Researcher: The target is a bacterial HTH arsR-type domain-containing protein, with this sequence: MDEVFKALADASRRSLLDRLHARNGQTLLELCDGLAMTRQAVTKHLGILEDANLVTTLKHGREKLHYLNPVPIHEIGERWIRKFERSKLAALSELKRQLEKRDA

The starting binder is a nanobody: DVQLVESGGGLVQPGGSLRLSCAASGFTDDDYYMGWFRQAPGKEREFIGTIFVPIGKPWYAVSEKGRFTISRDNSKNTLYLQMNSLRPEDTAVYYCARIDYPGIFLYEFYWGQGTLVTVSS

Predicted complex (target, then binder):
């Protein structure tokens, strides 16, 4: 758990997670594209994210693809965030579902 | 139009095994997560694990001790939960869900109706 919080405490690492959230399964080169970081810096940050179990790598041919592992984030949400937002989120989801039925 | 239909629940003896299925229909995208959850009587819903659908890669809750395995059959658009070495405390309604993450700490569920698993001698 401490390792996850330490990994999340860096803006560059959060930016990398946002990119994987938007599009899972990227190579190092794809993750570097459009960032103001060197490939060496991105590699170091990805290593920290992998050690925290926030990123998993899988080989696809000769390429190494990076995937967001949502479990540590989900568990933080369940432990420290869920109580503050669960009933509100459930109510909004139910309202959305009912409105979609009526609109159909 | 998203539908998730769990099946395969039932009565099983302690030490037994059971495979649950979750048939998914109405999804038009393929870049999402699915998961298994359970809720025992009088307890909060418990996360078991998730799978990233395009590659079939599972991840499990930290509390999971390796008795359960999540897999997917892409050709049938069906998610599975293989449960081994079942114990009476595994008695619960088991739910599959699509899990959307609109933000890193935000998640939304599209739930199935659940399938009951009873582990009793």
């Amino acid at each position: 758990m401490d390792e996850v919080f330490k990994a999340l405490a860096d803006a560059s690492r959060r930016s990398l997670l946002d990119r994987l959230h938007a599009r899972n399964g990227q190579t190092l080169l794809e993750l570097c594209d459009g960032l103001a970081m060197t490939r060496q810096a991105v590699t170091k940050h990805l290593g920290i994210l992998e050690d925290a179990n926030l990123v998993t790598t899988l080989k696809h041919g000769r390429e190494k693809l990076h995937y967001l592992n949502p479990v540590p984030i989900h568990e933080i949400g369940e432990r420290w965030i869920r109580k503050f937002e669960r009933s509100k989120l459930a109510a909004l989801s139910e309202l959305k579902r009912q409105l979609e039925k009526r609109d159909a | 139009d998203v539908q998730l239909v769990e099946s395969g629940g039932g009565l099983v003896q302690p030490g037994g095994s059971l495979r649950l299925s979750c048939a998914a229909s109405g999804f038009t995208d393929d870049d999402y997560y699915m998961g298994w959850f359970r809720q025992a009587p009088g307890k909060e819903r418990e996360f078991i694990g998730t799978i990233f659908v395009p590659i079939g890669k599972p991840w499990y809750a930290v509390s999971e001790k390796g008795r359960f395995t999540i897999s997917r059959d892409n050709s049938k658009n069906t998610l599975y939960l293989q449960m081994n070495s079942l114990r009476p405390e595994d008695t619960a309604v088991y739910y599959c869900a699509r899990i959307d993450y609109p933000g890193i700490f935000l998640y939304e569920f599209y739930w199935g109706q659940g399938t009951l698993v009873t582990v009793s001698s």

How does it sit on the target?

Modeller: All structures and binding outcomes here are computed predictions, not measurements. Numbering runs sequentially along each chain, without an antibody scheme.

In CDR1, binder Y33 hydrogen-bonds to target N24 and the L68 backbone while resting on P70. In CDR2, binder F52 and I55 flank target Y67, and binder W59 covers target Y67, N69, P70 and V71, with a hydrogen bond to T56. CDR3 reaches target H21 through Y101, a hydrophobic patch around target I73 through I104 and F105, and target H74 through Y107 and F109. The framework contributes too: F47 lies against target V71 and H74, V62 meets target E75, and E44 forms salt bridges with target R82 and R86.

Researcher: What does Y33L do to the binder?

Modeller: Predicted affinity falls sharply, and the variant has no reliable pose. Leucine remains hydrophobic but cannot make tyrosine's hydrogen bonds to target N24 and the L68 backbone, and it may fit P70 less well than a flat ring does.

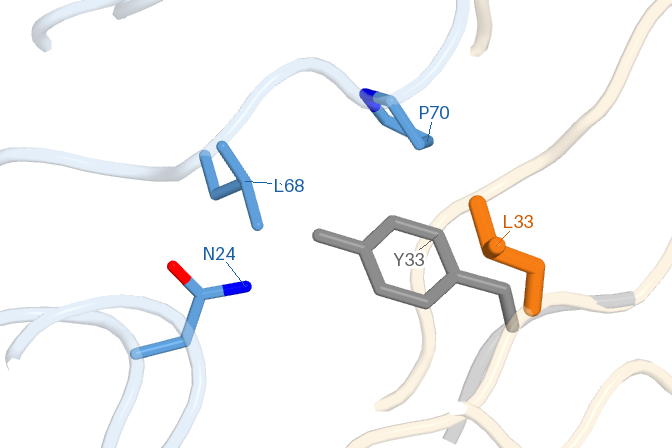
Y33L is laid onto the earlier pose near target N24, L68 and P70, with the old side chain gray, the new one orange and target residues blue. Only one of the repeated predictions is pictured each time, with dashes for its possible hydrogen bonds; the text goes by what most predictions agree on, which may be fewer bonds.

Researcher: How about Y107W, in CDR3?

Modeller: Predicted binding is reduced. Tyrosine lies against target H74 and E78 and hydrogen-bonds to E78. Tryptophan keeps H74 and reaches G77 but loses E78, so the larger ring apparently does not repay the missing polar contact.

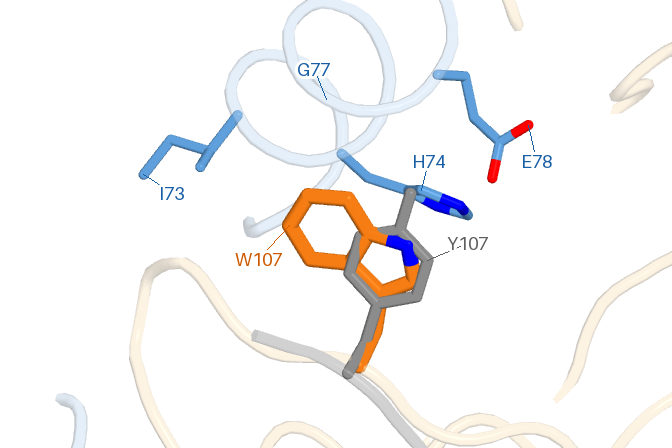
Y107W is shown beside target I73, H74, G77 and E78.

Researcher: And Y107N at the same position?

Modeller: This is expected to be a much weaker binder, with no dependable placement. Asparagine can form hydrogen bonds, but is probably too short to cover target H74 and reach E78 as tyrosine does.

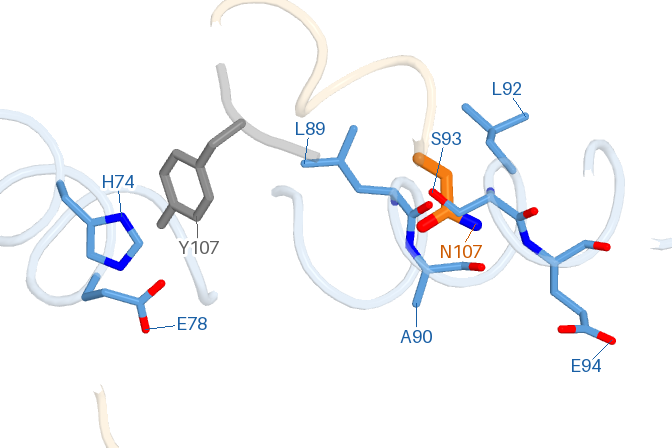
Y107N is overlaid on the earlier pose, with target residues including H74 and E78.

Researcher: What happens with F52N+P54V+I55P in CDR2?

Modeller: Predicted affinity falls steeply, and the pose becomes uncertain. Binder F52 normally rests on target N24 and Y67, and binder I55 on target L58 and Y67. Asparagine removes hydrophobic surface, while relocating a proline may reshape the loop, but the effects cannot be separated here.

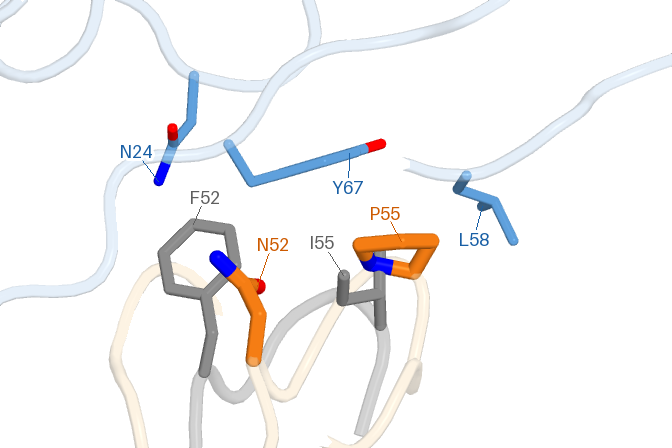
F52N and I55P appear with target N24, L58 and Y67.

Researcher: What about P54V alone?

Modeller: Predicted binding is greatly reduced, with no clear pose. Binder P54 has no consistent target contact, so contacts do not explain this. Proline restricts the backbone and may hold CDR2 in the shape its neighbours need.

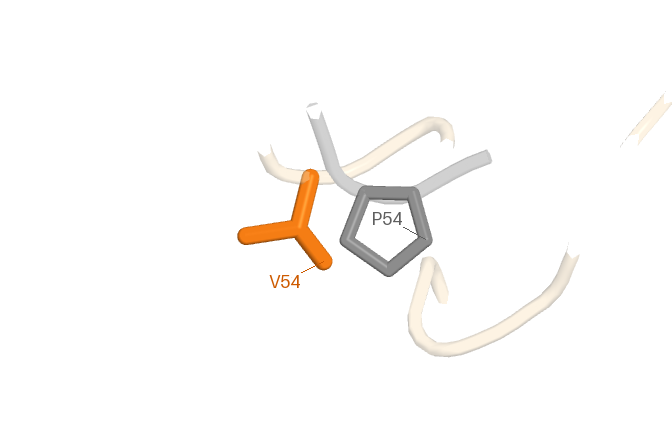
P54V is shown with no target residue close enough to draw.

Researcher: How does Y101V+I104K+F105K in CDR3 fare?

Modeller: It is expected to be a weaker binder, and its placement is unresolved. Originally, binder Y101 touches target P70 and makes a backbone hydrogen bond to H21, while binder I104 and F105 together cover target L17, I73, I76 and I81. Burying charged lysines there is plausibly costly, though the valine may contribute.

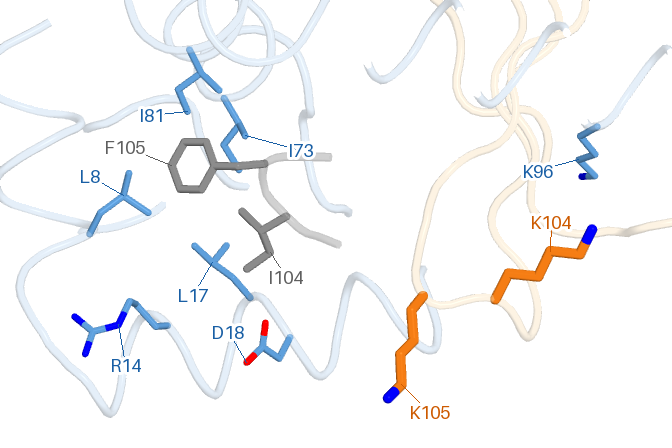
I104K and F105K are laid onto the earlier pose, with target residues including L17, I73 and I81.

Researcher: What comes of Y33T+I55P+Y107F, which alters all three loops?

Modeller: Predicted affinity falls a long way, leaving no trustworthy pose. Threonine probably cannot span to target N24 and L68, proline changes a residue that meets target L58 and Y67, and phenylalanine lacks the hydroxyl that bonds to target E78. Any of these could matter.

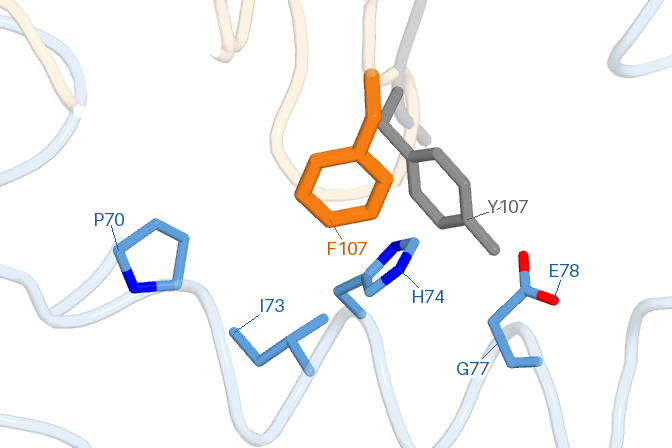
Y107F is drawn among target P70, I73, H74, G77 and E78.

Researcher: And F52L+G103T+Y107R?

Modeller: Predicted affinity rises, making this the best design so far, and all three substitutions carry forward. Binder L52 keeps phenylalanine's contacts with target N24 and Y67. Binder G103 only grazes target H21, and its threonine replacement has no consistent partner.

Binder R107 lies against target H74 and G77, hydrogen-bonds to H74, and replaces tyrosine's hydrogen bond to E78 with salt bridges to E78 and E85. Binder W59 also gains target L68. A long, positive side chain seems suited to those acidic residues, but no substitution can be credited individually.

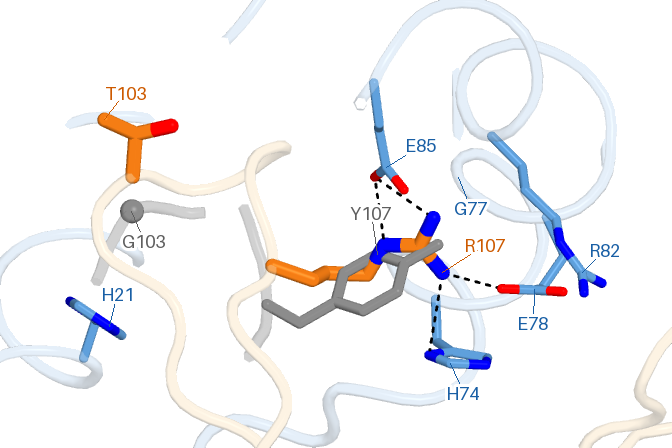
Y107R and G103T are shown with target H21, H74, G77, E78, R82 and E85.

Researcher: On that background, what does Y101L do?

Modeller: Predicted binding is improved, so L101 joins the best design so far. The backbone hydrogen bond to target H21 survives, and the side chain now rests on H21 instead of P70. Binder R107 gains a hydrogen bond to the target P70 backbone and stays against H74, though its salt bridges no longer appear.

Binder F37 loses contact with target H74, and binder F105 with target L8, while a potentially repulsive approach between binder R45 and target R82 disappears. The smaller leucine may let CDR3 settle more comfortably.

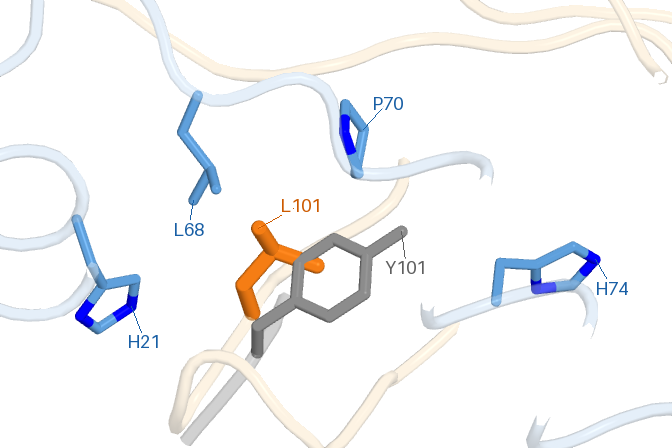
Y101L appears beside target H21, L68, P70 and H74.

Researcher: What is the effect of Y33E+T103S+R107T?

Modeller: There is a large fall in predicted affinity, and no settled pose. Glutamate puts a charge where the tyrosine ring meets target P70, and cannot donate a hydrogen bond to the L68 backbone. Threonine lacks arginine's reach toward P70. Binder T103 only brushes target H21, though its share is unknown.

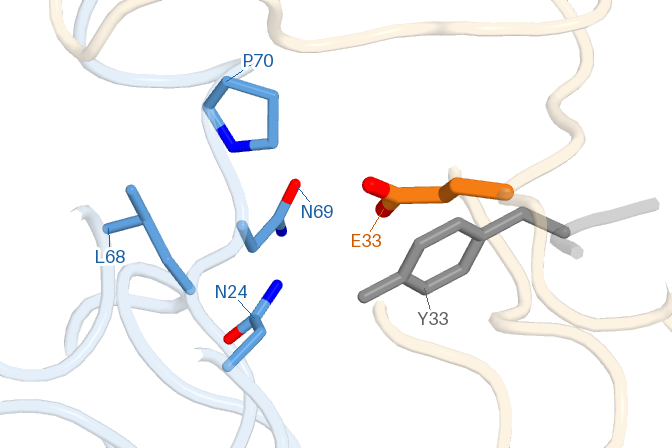
Y33E is shown with target N24, L68, N69 and P70.

Researcher: How about K57V+I104K+R107W?

Modeller: Predicted binding is strongly reduced, and the variant cannot be placed reliably. Binder K57 in CDR2 lies along target T56 and L58, which valine may not reach. Lysine at 104 brings charge to a contact with target L17, H21 and I73, and tryptophan replaces the arginine bonded to the target P70 backbone. Each is a possible cause.

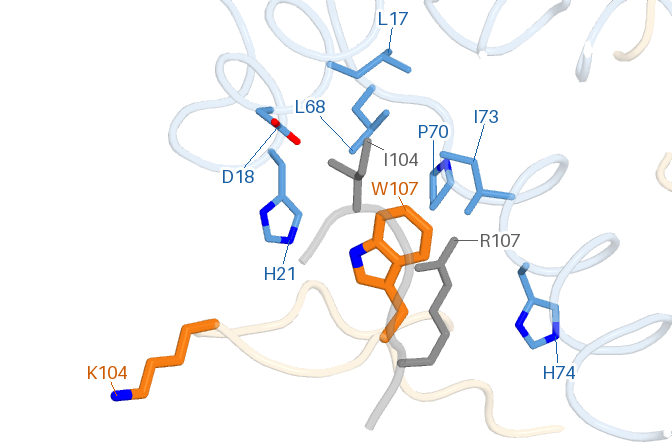
I104K and R107W appear with target residues including L17, H21, P70, I73 and H74.

Researcher: And D29S+L52N+R107F?

Modeller: A far weaker binder is expected, with no convincing pose. Binder D29 in CDR1 has no regular target partner. Asparagine makes the contact with target N24 and Y67 more polar, and phenylalanine cannot supply arginine's hydrogen bond to target P70, so both may contribute.

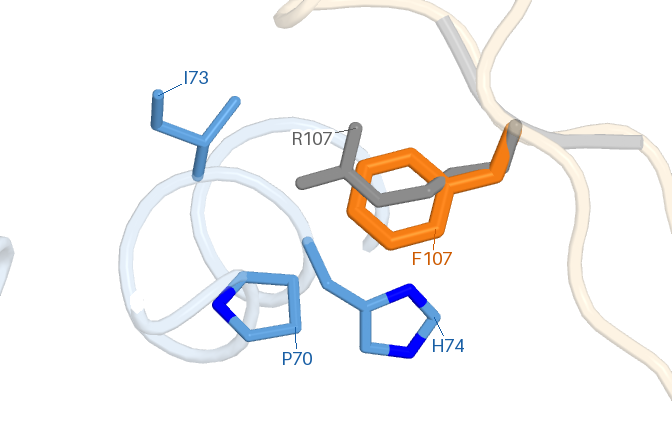
R107F is superimposed on the earlier pose near target P70, I73 and H74.

Researcher: What does Y33V give?

Modeller: Predicted affinity falls sharply, and the pose is again uncertain. Like leucine, valine offers neither a ring for target P70 nor a hydroxyl for N24 and the L68 backbone. Together, these single substitutions suggest that hydrophobicity alone is insufficient here.

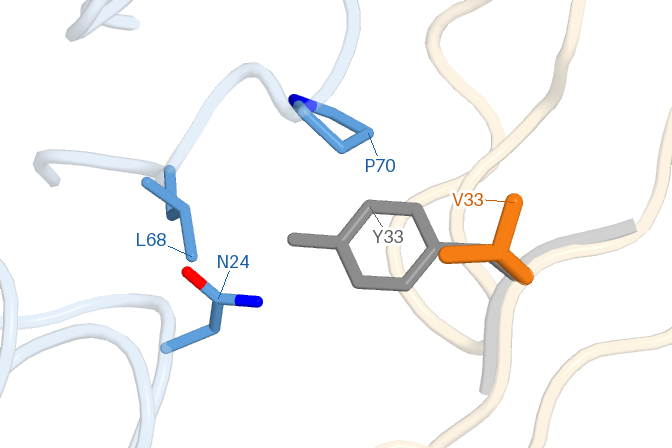
Y33V is laid onto the earlier pose beside target N24, L68 and P70.

Researcher: How does I55L+L101I+R107S compare?

Modeller: Predicted binding is much reduced, without a dependable pose. The first two substitutions keep size but alter branching against target Y67 and H21, respectively. Serine is probably too short to reproduce arginine's contacts with target P70 and H74, although it is not isolated as the cause.

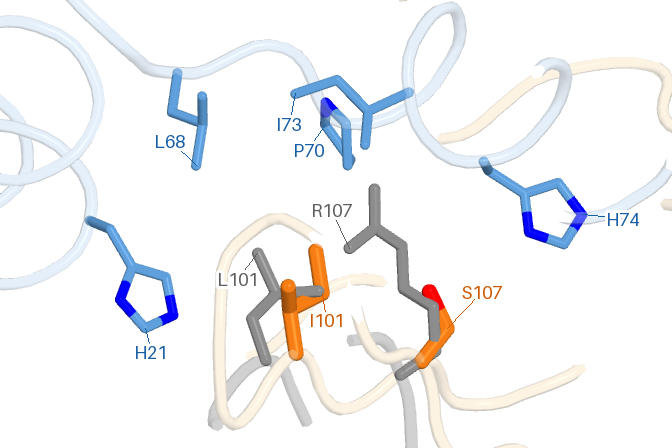
L101I and R107S are drawn with target H21, L68, P70, I73 and H74.

Researcher: What about Y33S+L52N+R107F?

Modeller: This variant is expected to bind far more weakly, and no clear arrangement emerges. Serine has a hydroxyl, but probably holds it too far from target N24 and L68. The other substitutions remove leucine's hydrophobic surface at target Y67 and arginine's hydrogen bond to target P70, so the losses may accumulate.

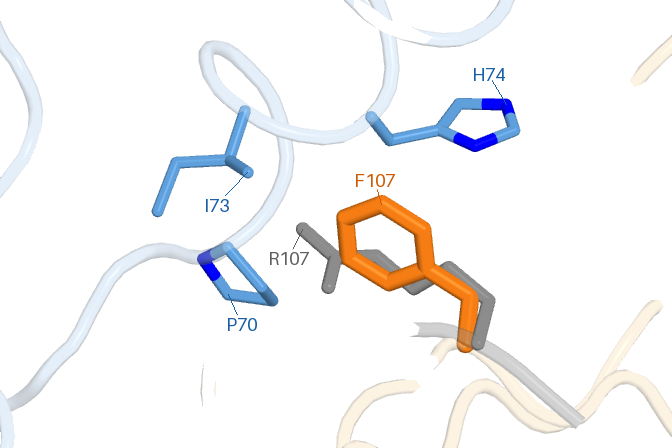
R107F is shown next to target P70, I73 and H74.

Researcher: And I55V+W59Y+R107S?

Modeller: Predicted affinity falls substantially. Binder Y59 keeps the hydrogen bond to target T56 and adds N53, but loses tryptophan's contacts with Y67, L68 and P70. Binder V55 retains target Y67 and adds T56, while binder S107 loses the bond to target P70 and scarcely reaches H74. Nearby, binder T50 moves from target P70 to V71, and binder L52 loses target N24. Thinner coverage around P70 may explain the combined effect.

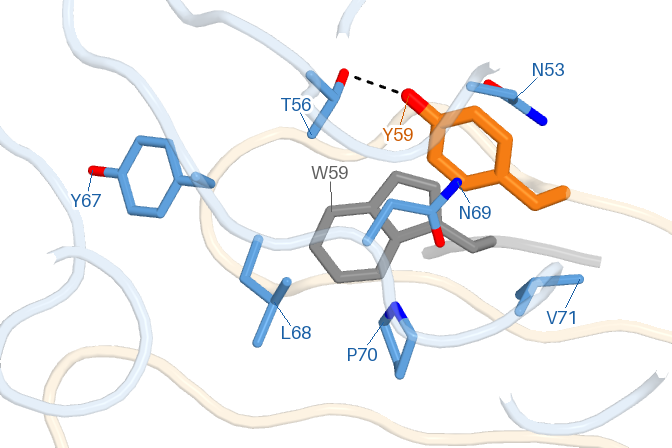
W59Y appears with target N53, T56 and the stretch from Y67 to V71.

Researcher: What happens with D31I+L52T+T103S?

Modeller: Predicted binding is greatly reduced, and the placement is unreliable. Binder D31 and T103 only skim target N24 and H21, respectively. Threonine at 52 is shorter and more polar than leucine and may cover target N24 and Y67 poorly, though the other substitutions could disturb their loops.

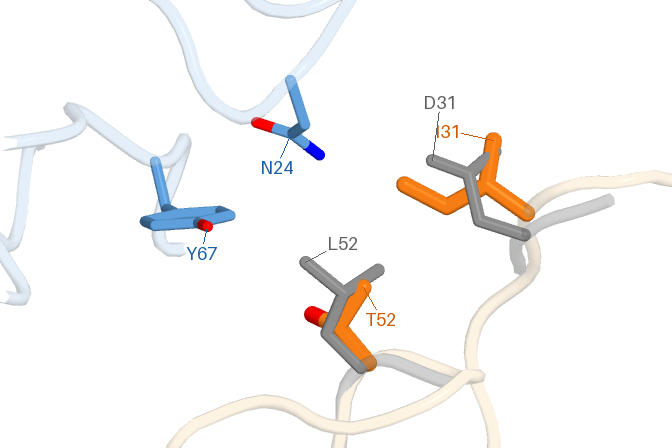
L52T and D31I are overlaid on the earlier pose near target N24 and Y67.

Researcher: What does F109H do in CDR3?

Modeller: Predicted affinity falls markedly. Phenylalanine has only a glancing contact with target H74, and histidine has no steady one, yet the pose shifts. Binder E44 loses its salt bridge to target R82, and binder I104 leaves target L17 and H21. New contacts from binder P102 to target H21, and binder F105 to target G77 and I81, apparently do not compensate. F109 may help support the loop.

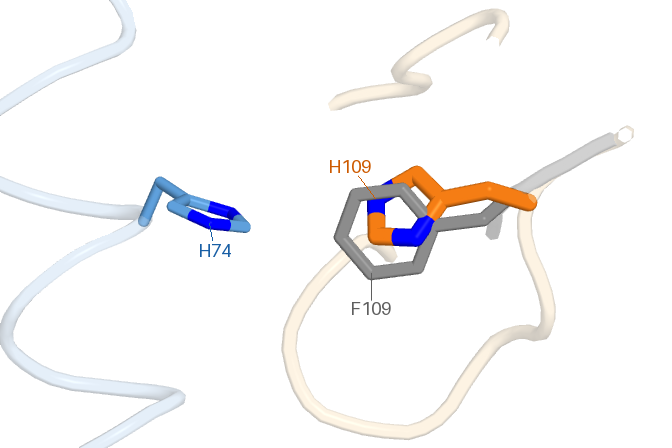
F109H is shown near target H74, with the old binder laid onto the new pose.

Researcher: And L101F?

Modeller: Predicted binding is reduced. Phenylalanine keeps the backbone hydrogen bond to target H21 but moves its side-chain contact from H21 to P70, resembling tyrosine. Binder R107 loses its bond to the target P70 backbone while regaining a hydrogen bond to H74 and a salt bridge to E78, and binder F109 settles against target H74. A ring at 101 may compete with the arginine for room.

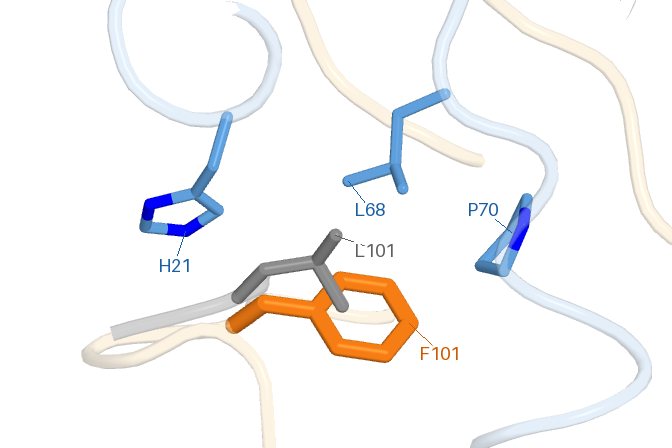
L101F is drawn beside target H21, L68 and P70.

Researcher: Which design comes out best overall?

Modeller: The one carrying F52L+Y101L+G103T+Y107R, which has a confidently modelled interface and is expected to be a much stronger binder than the starting design. Its sequence is: DVQLVESGGGLVQPGGSLRLSCAASGFTDDDYYMGWFRQAPGKEREFIGTILVPIGKPWYAVSEKGRFTISRDNSKNTLYLQMNSLRPEDTAVYYCARIDLPTIFLREFYWGQGTLVTVSS

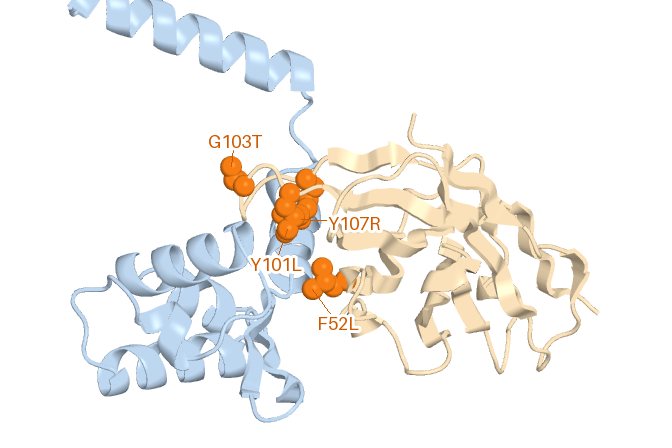
The whole final complex shows the target in pale blue and the binder in pale orange, with side chains that differ from the start as orange spheres.

Researcher: What does this target want from a binder?

Modeller: The predictions favor aromatic side chains that also hydrogen-bond around target Y67 to V71. Binder Y33 bridges target N24 and the L68 backbone, while binder W59 provides broad coverage and bonds to target T56, although W59 is only changed in combination. Beside them, hydrophobic binder L52 and I55 suit target Y67.

In CDR3, they favor leucine over an aromatic ring at 101 against target H21, hydrophobic residues at 104 and 105 over target I73, and a long hydrogen-bond donor such as arginine at 107 near target P70 and H74. The support for 104, 105 and the arginine comes from combined substitutions. The framework completes the interface, with binder F47 on target V71 and H74, binder V62 at target E75, and binder E44 paired with target R82.

The predictions argue against replacing binder Y33, putting short polar residues at 52 or 107, or bringing lysines to the hydrophobic patch. They also favor keeping binder P54 and F109, which hardly contact the target but may hold the loops in shape.